# Interface edits in a nanobody against Immunity protein 53

Target, Immunity protein 53 from Bacteroidota (possibly a single domain): MKKITVKEPITGETLVLLGQPEDYNGSQGWRIITPEKDSFVMIEQDGTWQVVDDEIHPEIVEAIGKALRTYARYNSLS

Starting nanobody: QVQLVESGGGLVQVGGSLRLSCVVSGSISSISYAGWYRQAPGKRREMVADITYKGKTKYAGSVKGRFTISRDNAKKTSYLQMNNVKPEDTGVYYCRLVVLLKYWGQGTQVTVSS

Folding the sequences together gives this model.
Amino acid sequence: MKKITVKEPITGETLVLLGQPEDYNGSQGWRIITPEKDSFVMIEQDGTWQVVDDEIHPEIVEAIGKALRTYARYNSLS
Amino acid sequence: QVQLVESGGGLVQVGGSLRLSCVVSGSISSISYAGWYRQAPGKRREMVADITYKGKTKYAGSVKGRFTISRDNAKKTSYLQMNNVKPEDTGVYYCRLVVLLKYWGQGTQVTVSS
């Protein structure tokens, strides 16, 4: 489980999300958990982050993906 | 700093129409969902209509075919068109936005009278 920080687009304040590795159809994914306890799964395909179980705006998905990218890549190699 | 302002509520006769508006104040570009919820006295707040950034809509079964949600991204506004209203539609209607967190308006009263 990893703390991920992003800038909340409405308030501009730092928002802390939790990221947890989760298998998605045999691929390494990340479950993102908001402070309100909502969650969704992100995967990276062809250099692009996608949400597989929700319709989160792409600009937000990419912001989260940038914060994850270093950790996601090293985890997938182990 | 961001406020959701509902308008258009009030008294409407059974079978009539009413249009609710929700205007977002502030700078916002990445809305995942815009929606309308309602709460009748003694009941839980329930989803009425929701629309995603792609324009995909979802409606409660009790309003499908009578209510239409839409959004105007240029005006940062969402709308709920209420047609053929019934007494069961009486309640406080709340605008909701989701980016990652949920943001709520203060609510506007809709009263359906016979």

The target site combined a hydrophobic patch (Ile10, Leu15, Phe40, Ile60, Ile64) with acidic residues, including Glu36, Asp38 and Glu55. The binder's CDR3 lay on the patch, while CDR1 and CDR2 mainly faced target residues 54–60. Numbering is sequential along each chain.

All structures and effects on binding were computed predictions, not measurements. Each mutant was built on and compared with the running best, initially the starting nanobody, and its edits were dropped unless described as carried forward.

## Mutant 1

Ser30Asn + Thr52Lys + Lys102Arg was predicted to lower affinity sharply. Originally, Ser30 (CDR1) hydrogen-bonded to target Glu59, Thr52 (CDR2) hydrogen-bonded to target Glu55, and Lys102 (CDR3) formed salt bridges with target Glu36 and Asp38. Although the added positive charge might have suited these acids, no reliable complex emerged to explain the loss.

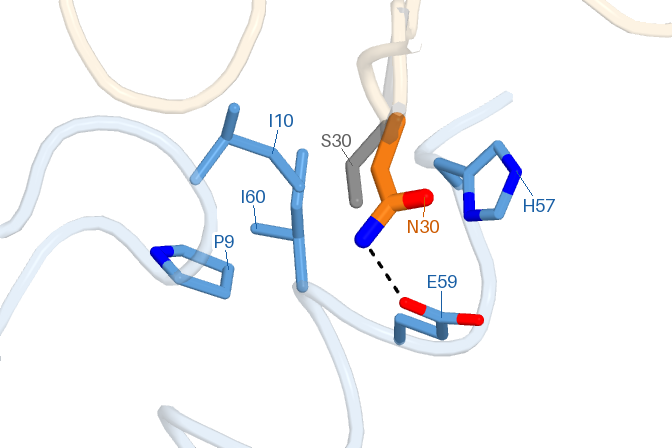
Ser30Asn near target His57, Glu59 and Ile60, with the old side chain gray, the new one orange and target residues blue. Here and below, any dashes link polar atoms that lie close in one sampled model; the text counts only contacts that most of the models share.

## Mutant 2

The computed outcome of Ile31Val + Leu101Met + Tyr103Pro was a large loss, with placement uncertain. Ile31 (CDR1) had only grazed target His57, whereas in CDR3 Leu101 had rested on target Leu15 and Glu36, and Tyr103 had hydrogen-bonded to target Glu8. Proline cannot supply that bond and may have distorted the loop.

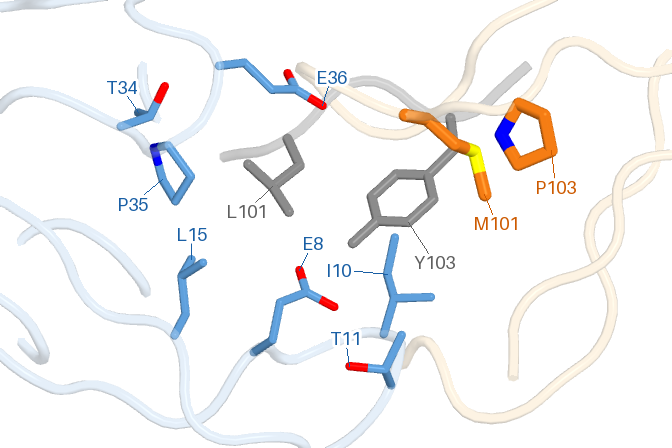
Leu101Met + Tyr103Pro laid onto the earlier pose, near target Glu8, Ile10, Leu15 and Glu36.

## Mutant 3

The Ser27His + Tyr33Phe + Lys102His + Tyr103Asp mutant, as modelled, seemed a far weaker binder and had no dependable pose. Ser27 had been peripheral, but Tyr33 (CDR1) had hydrogen-bonded to target Asp54 and the Glu55 backbone. Losing its hydroxyl, losing Lys102's charge or placing aspartate near target Glu8 could each have contributed.

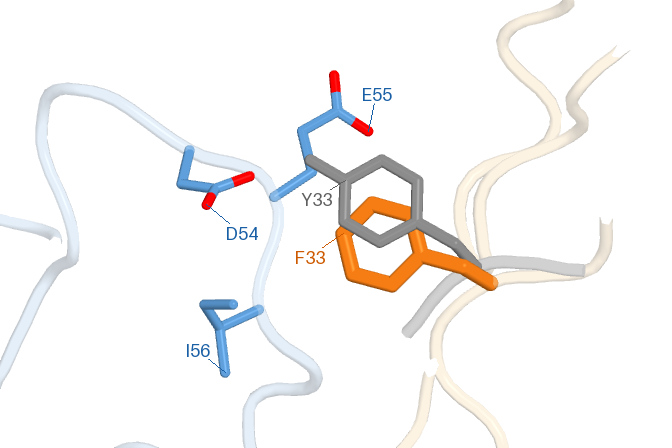
Tyr33Phe laid onto the earlier pose, beside target Asp54, Glu55 and Ile56.

## Mutant 4

Ile28Val + Ser30Arg + Tyr33Arg + Lys56Asn probably left predicted affinity about unchanged. Val28 (CDR1) retained contact with target Ile10. Arg30 and Arg33 replaced hydrogen bonds with salt bridges to target Glu59 and Asp54, respectively, and Asn56 (CDR2) gained a hydrogen bond to target Glu55. Lost Tyr33 packing and a broken bridge between Lys102 and target Glu36 may have offset these additions.

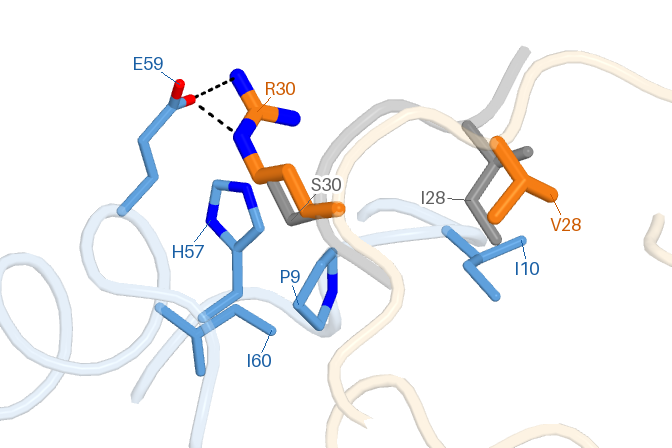
Ser30Arg + Ile28Val near target Ile10, His57, Glu59 and Ile60.

## Mutant 5

The predicted effect of Ile31Val + Ser32Leu + Thr57Ile + Val98Tyr on target engagement was a large loss, without a settled pose. Ser32 (CDR1) had sat against target Ile56 and hydrogen-bonded to the His57 backbone, where leucine may have been too bulky. The other edited positions had made little or no contact, though they could have influenced loop shape.

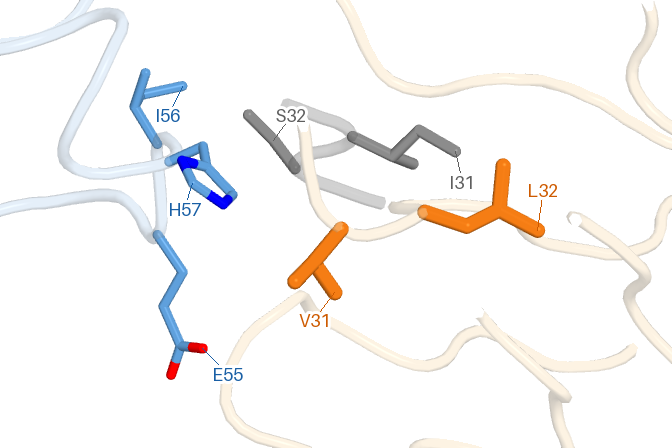
Ser32Leu + Ile31Val laid onto the earlier pose, beside target Glu55, Ile56 and His57.

## Mutant 6

With Ser32Asp + Tyr33Asp, the nanobody was modelled as a much weaker binder and could not be placed reliably. Both CDR1 hydrogen-bond donors became carboxylates near target Asp54 and Glu55, making charge repulsion a plausible cause.

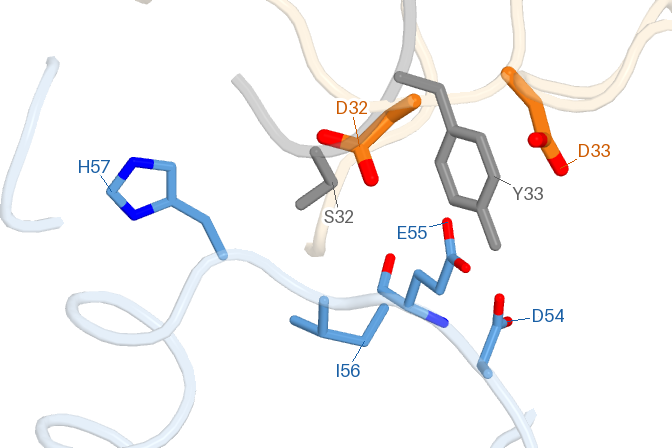
Ser32Asp + Tyr33Asp near target Asp54, Glu55, Ile56 and His57.

## Mutant 7

Tyr53Leu + Val99Arg + Leu101Asn was expected to reduce affinity greatly, and the pose was unresolved. Tyr53 (CDR2) had covered target Glu55 through Pro58, and Val99 (CDR3) had nestled against target Pro9, Ile10 and Ile60. The edits removed an aromatic ring and put polar groups at positions facing the hydrophobic patch, where shedding water would probably be costly.

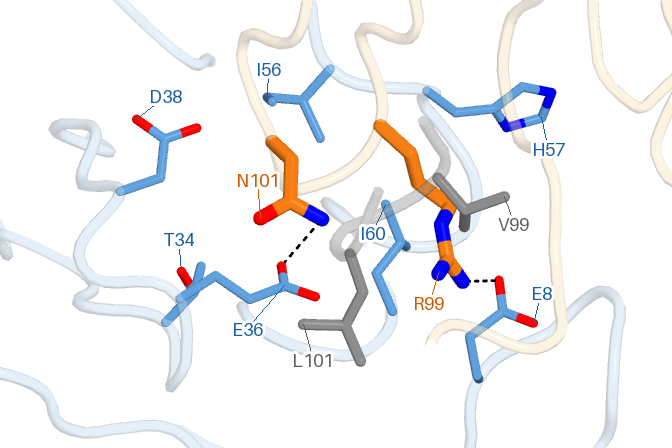
Val99Arg + Leu101Asn near target Glu8, Glu36, Asp38 and Ile60.

## Mutant 8

For Ile31Leu + Leu101Gly, the computed result was a steep loss with no trustworthy complex. Glycine removed the side chain that had covered target Leu15 and may have loosened CDR3. This seemed the likelier cause, although the conservative edit at position 31 was not tested alone.

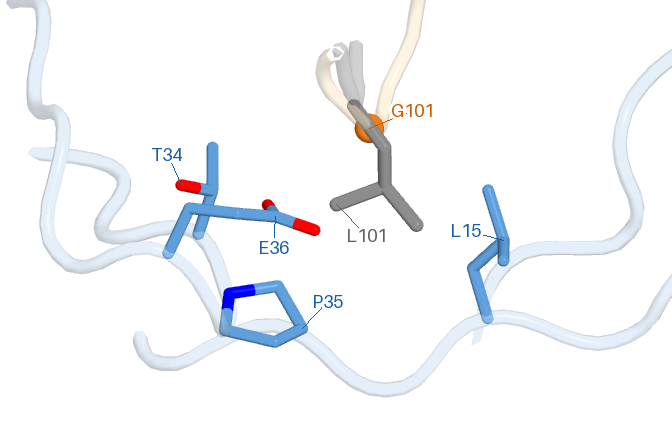
Leu101Gly beside target Leu15, Thr34, Pro35 and Glu36.

## Mutant 9

The Ser27Ala + Tyr33Arg + Tyr53His + Leu101Met mutant was seemingly a far weaker binder in the model, with an uncertain orientation. Arg33 had been tolerated in mutant 4 and Ser27 had only brushed target Pro9. Suspicion therefore fell on disturbed packing of binder position 53 against target Glu55–Pro58, or of position 101 against target Leu15.

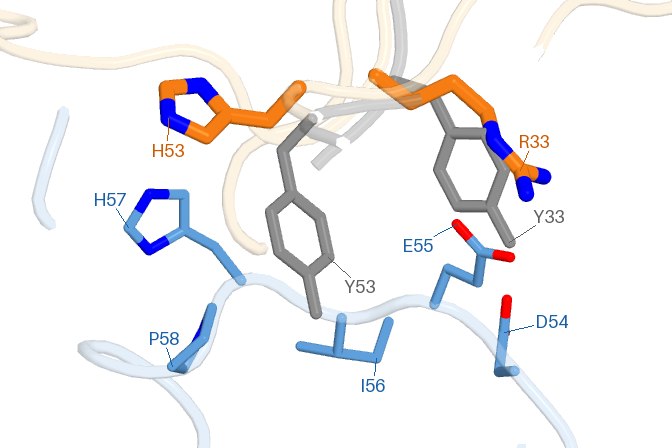
Tyr53His + Tyr33Arg laid onto the earlier pose, along target Asp54 through Pro58.

## Mutant 10

Tyr33Asn + Val99Leu probably raised predicted affinity, and both edits were carried forward. Asn33 kept the hydrogen bond to the target Glu55 backbone but relinquished Asp54. Leu99 left target Pro9 while staying on Ile10 and Ile60, which its longer side chain may have fitted better.

The neighbors also shifted. Binder Ser29 gained a backbone-to-backbone hydrogen bond with target Ile10, Tyr103 bonded to target Glu13, and Ser30 lost its hold on target His57 and Glu59. Neither edit could be credited alone.

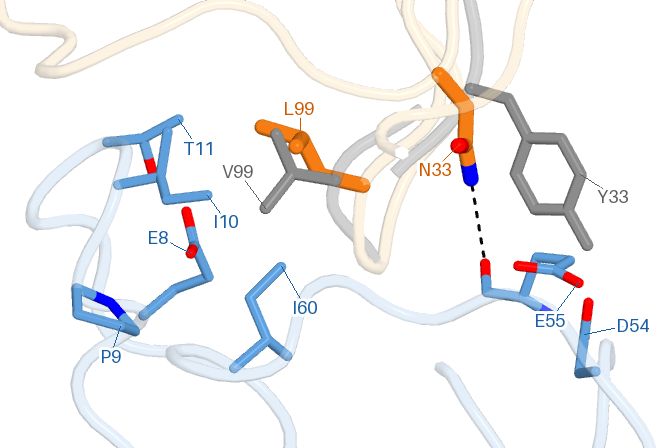
Val99Leu + Tyr33Asn near target Ile10, Asp54, Glu55 and Ile60.

## Mutant 11

The modelled outcome of Ile28Val + Ser30Met + Ser32Pro + Thr52Leu was a large improvement, and this mutant became the running best. Both serines had by then been marginal contacts, whereas Met30 and Pro32 each packed against target Ile10 and His57. Leu52 restored contact with target Glu55, while Val28 loosened its contact with target Ile10. Together, the edits probably buried more nonpolar surface, and proline may have stiffened CDR1.

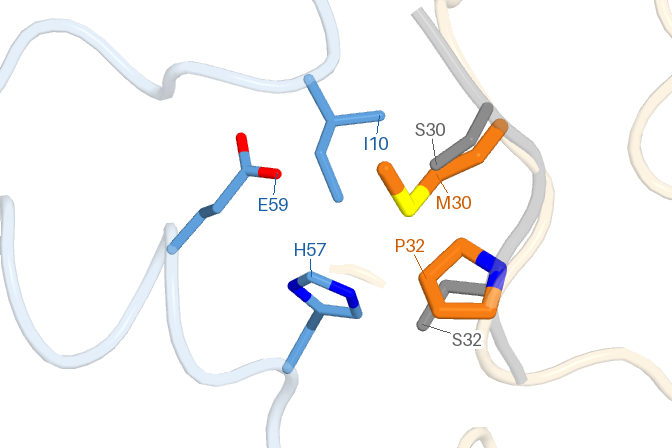
Ser30Met + Ser32Pro near target Ile10, His57 and Glu59.

## Mutant 12

Met30Ser + Leu99Val + Leu101Arg appeared, as modelled, to give a much weaker binder. Ser30 surrendered methionine's packing on target Ile10 and His57, and Val99 exchanged target Ile10 for Glu8. Arg101 stayed on target Leu15 and Pro35, left Glu36 and formed a salt bridge with Glu13. That bridge apparently could not replace the hydrophobic contacts.

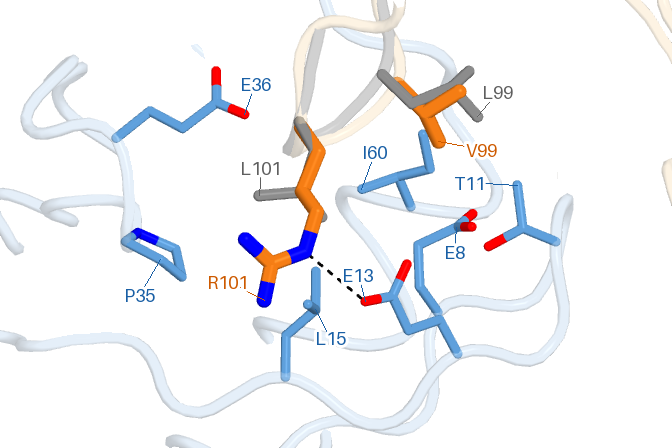
Leu101Arg + Leu99Val near target Glu8, Glu13, Leu15 and Ile60.

## Mutant 13

Lys56Arg + Val98Ser was predicted to leave affinity essentially unaltered. Neither position, in CDR2 and CDR3 respectively, made a steady contact with the target before or after, consistent with the neutral result.

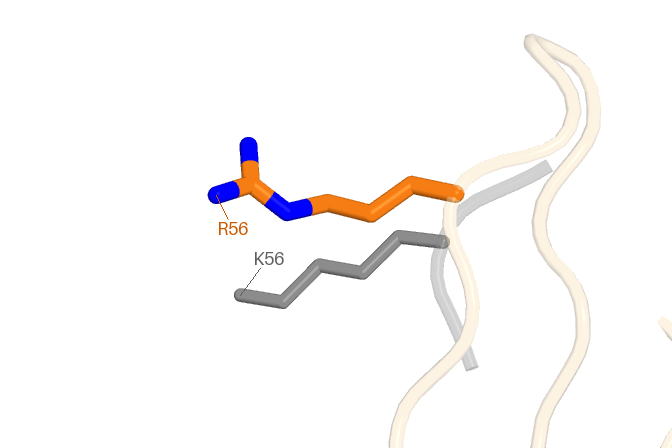
Lys56Arg, with no target residue close enough to be drawn.

## Mutant 14

The computed consequence of Ser29Asp + Met30Thr + Leu99Phe + Lys102Arg was a severe loss, with no credible pose. Ser29, Met30 and Leu99 had all converged on target Ile10, where a new charge, a shorter side chain or a bulky ring could have spoiled the fit. Arg102 preserved the charge that had paired with target Asp38 but altered its geometry.

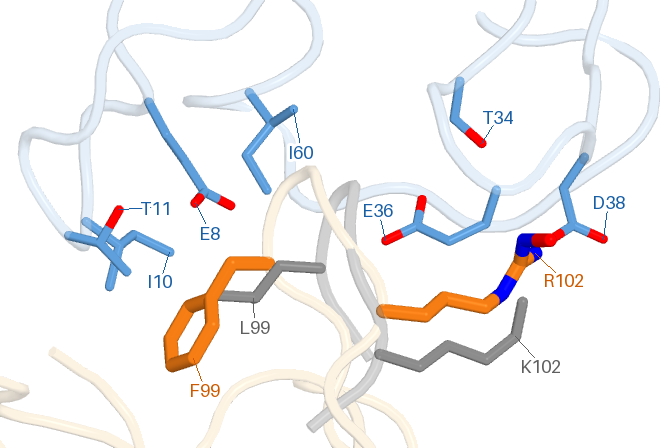
Leu99Phe + Lys102Arg near target Ile10, Glu36, Asp38 and Ile60.

## Mutant 15

The Ala34Val + Gly55Asp + Lys56Arg mutant was modelled as a stronger binder, and its edits were carried forward. Binder Arg56 formed a salt bridge with target Glu55, which lysine had not steadily reached. Binder Val34 (CDR1) and Asp55 (CDR2) made no steady target contact. Because Arg56 had formed no bridge in mutant 13, these companions may have helped position it.

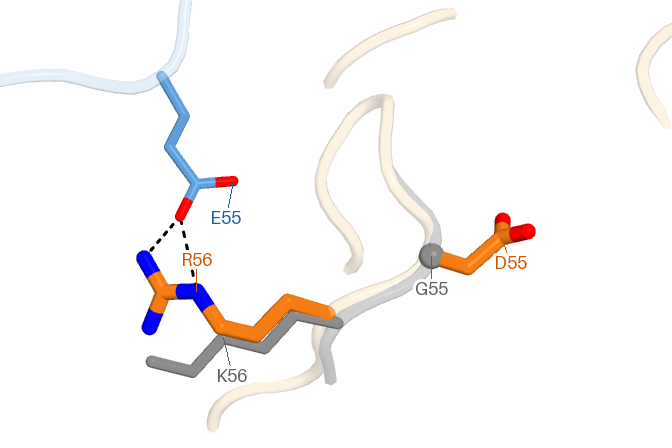
Lys56Arg + Gly55Asp beside target Glu55.

## Mutant 16

Ser27Val + Pro32Leu was predicted to lower affinity substantially. Val27 gained packing on target Ile10, but Leu32 lost it and retained only His57. The backbone hydrogen bond to target Ile10 moved from binder Ser29 to Val28, and Met30 lost its packing. CDR1 had apparently slipped along the surface, possibly for lack of proline's constraint.

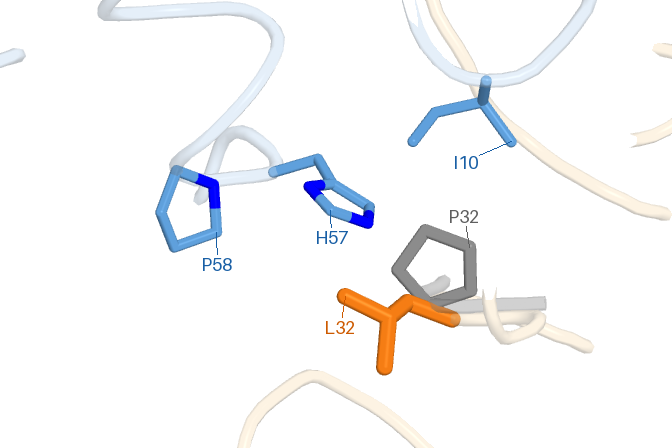
Pro32Leu near target Ile10, His57 and Pro58.

## Final design

Mutant 15 was the overall best, with a confidently modelled interface and far stronger predicted binding than the start. It carried Ile28Val + Ser30Met + Ser32Pro + Tyr33Asn + Ala34Val + Thr52Leu + Gly55Asp + Lys56Arg + Val99Leu.

Final sequence: QVQLVESGGGLVQVGGSLRLSCVVSGSVSMIPNVGWYRQAPGKRREMVADILYKDRTKYAGSVKGRFTISRDNAKKTSYLQMNNVKPEDTGVYYCRLVLLLKYWGQGTQVTVSS

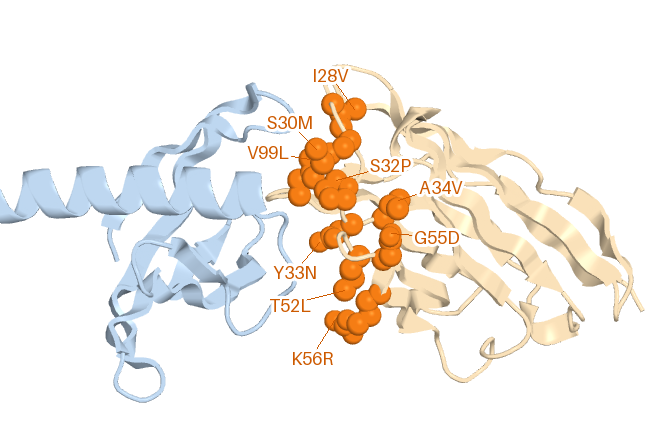
The final complex, with the target pale blue, the binder pale orange and side chains differing from the start as orange spheres.

## What the predictions favored

The predictions favored a hydrophobic CDR3, with Leu99 on target Ile10 and Ile60, Leu101 on target Leu15 and Pro35, and the never-edited Leu100 against target Leu15, Leu17, Phe40, Ile60 and Ile64. In CDR1, they favored nonpolar Met30 and compact Pro32 against target Ile10 and His57, alongside Ser29's backbone bond. In CDR2, Tyr53 provided an aromatic cover for target Glu55–Pro58, and Leu52 packed on target Glu55.

The acidic surroundings suited positive or hydrogen-bonding partners: Arg56 for target Glu55, Asn33 for its backbone, Lys102 for target Asp38, and Tyr103 for target Glu13. Added salt bridges did not by themselves ensure a predicted gain.

Since every mutant combined edits, the cautions remained inferences. The predictions argued against acidic residues at binder positions 32 and 33, leucine at 32, arginine or phenylalanine at 99, and replacement of Tyr53, Leu101, Lys102 or Tyr103.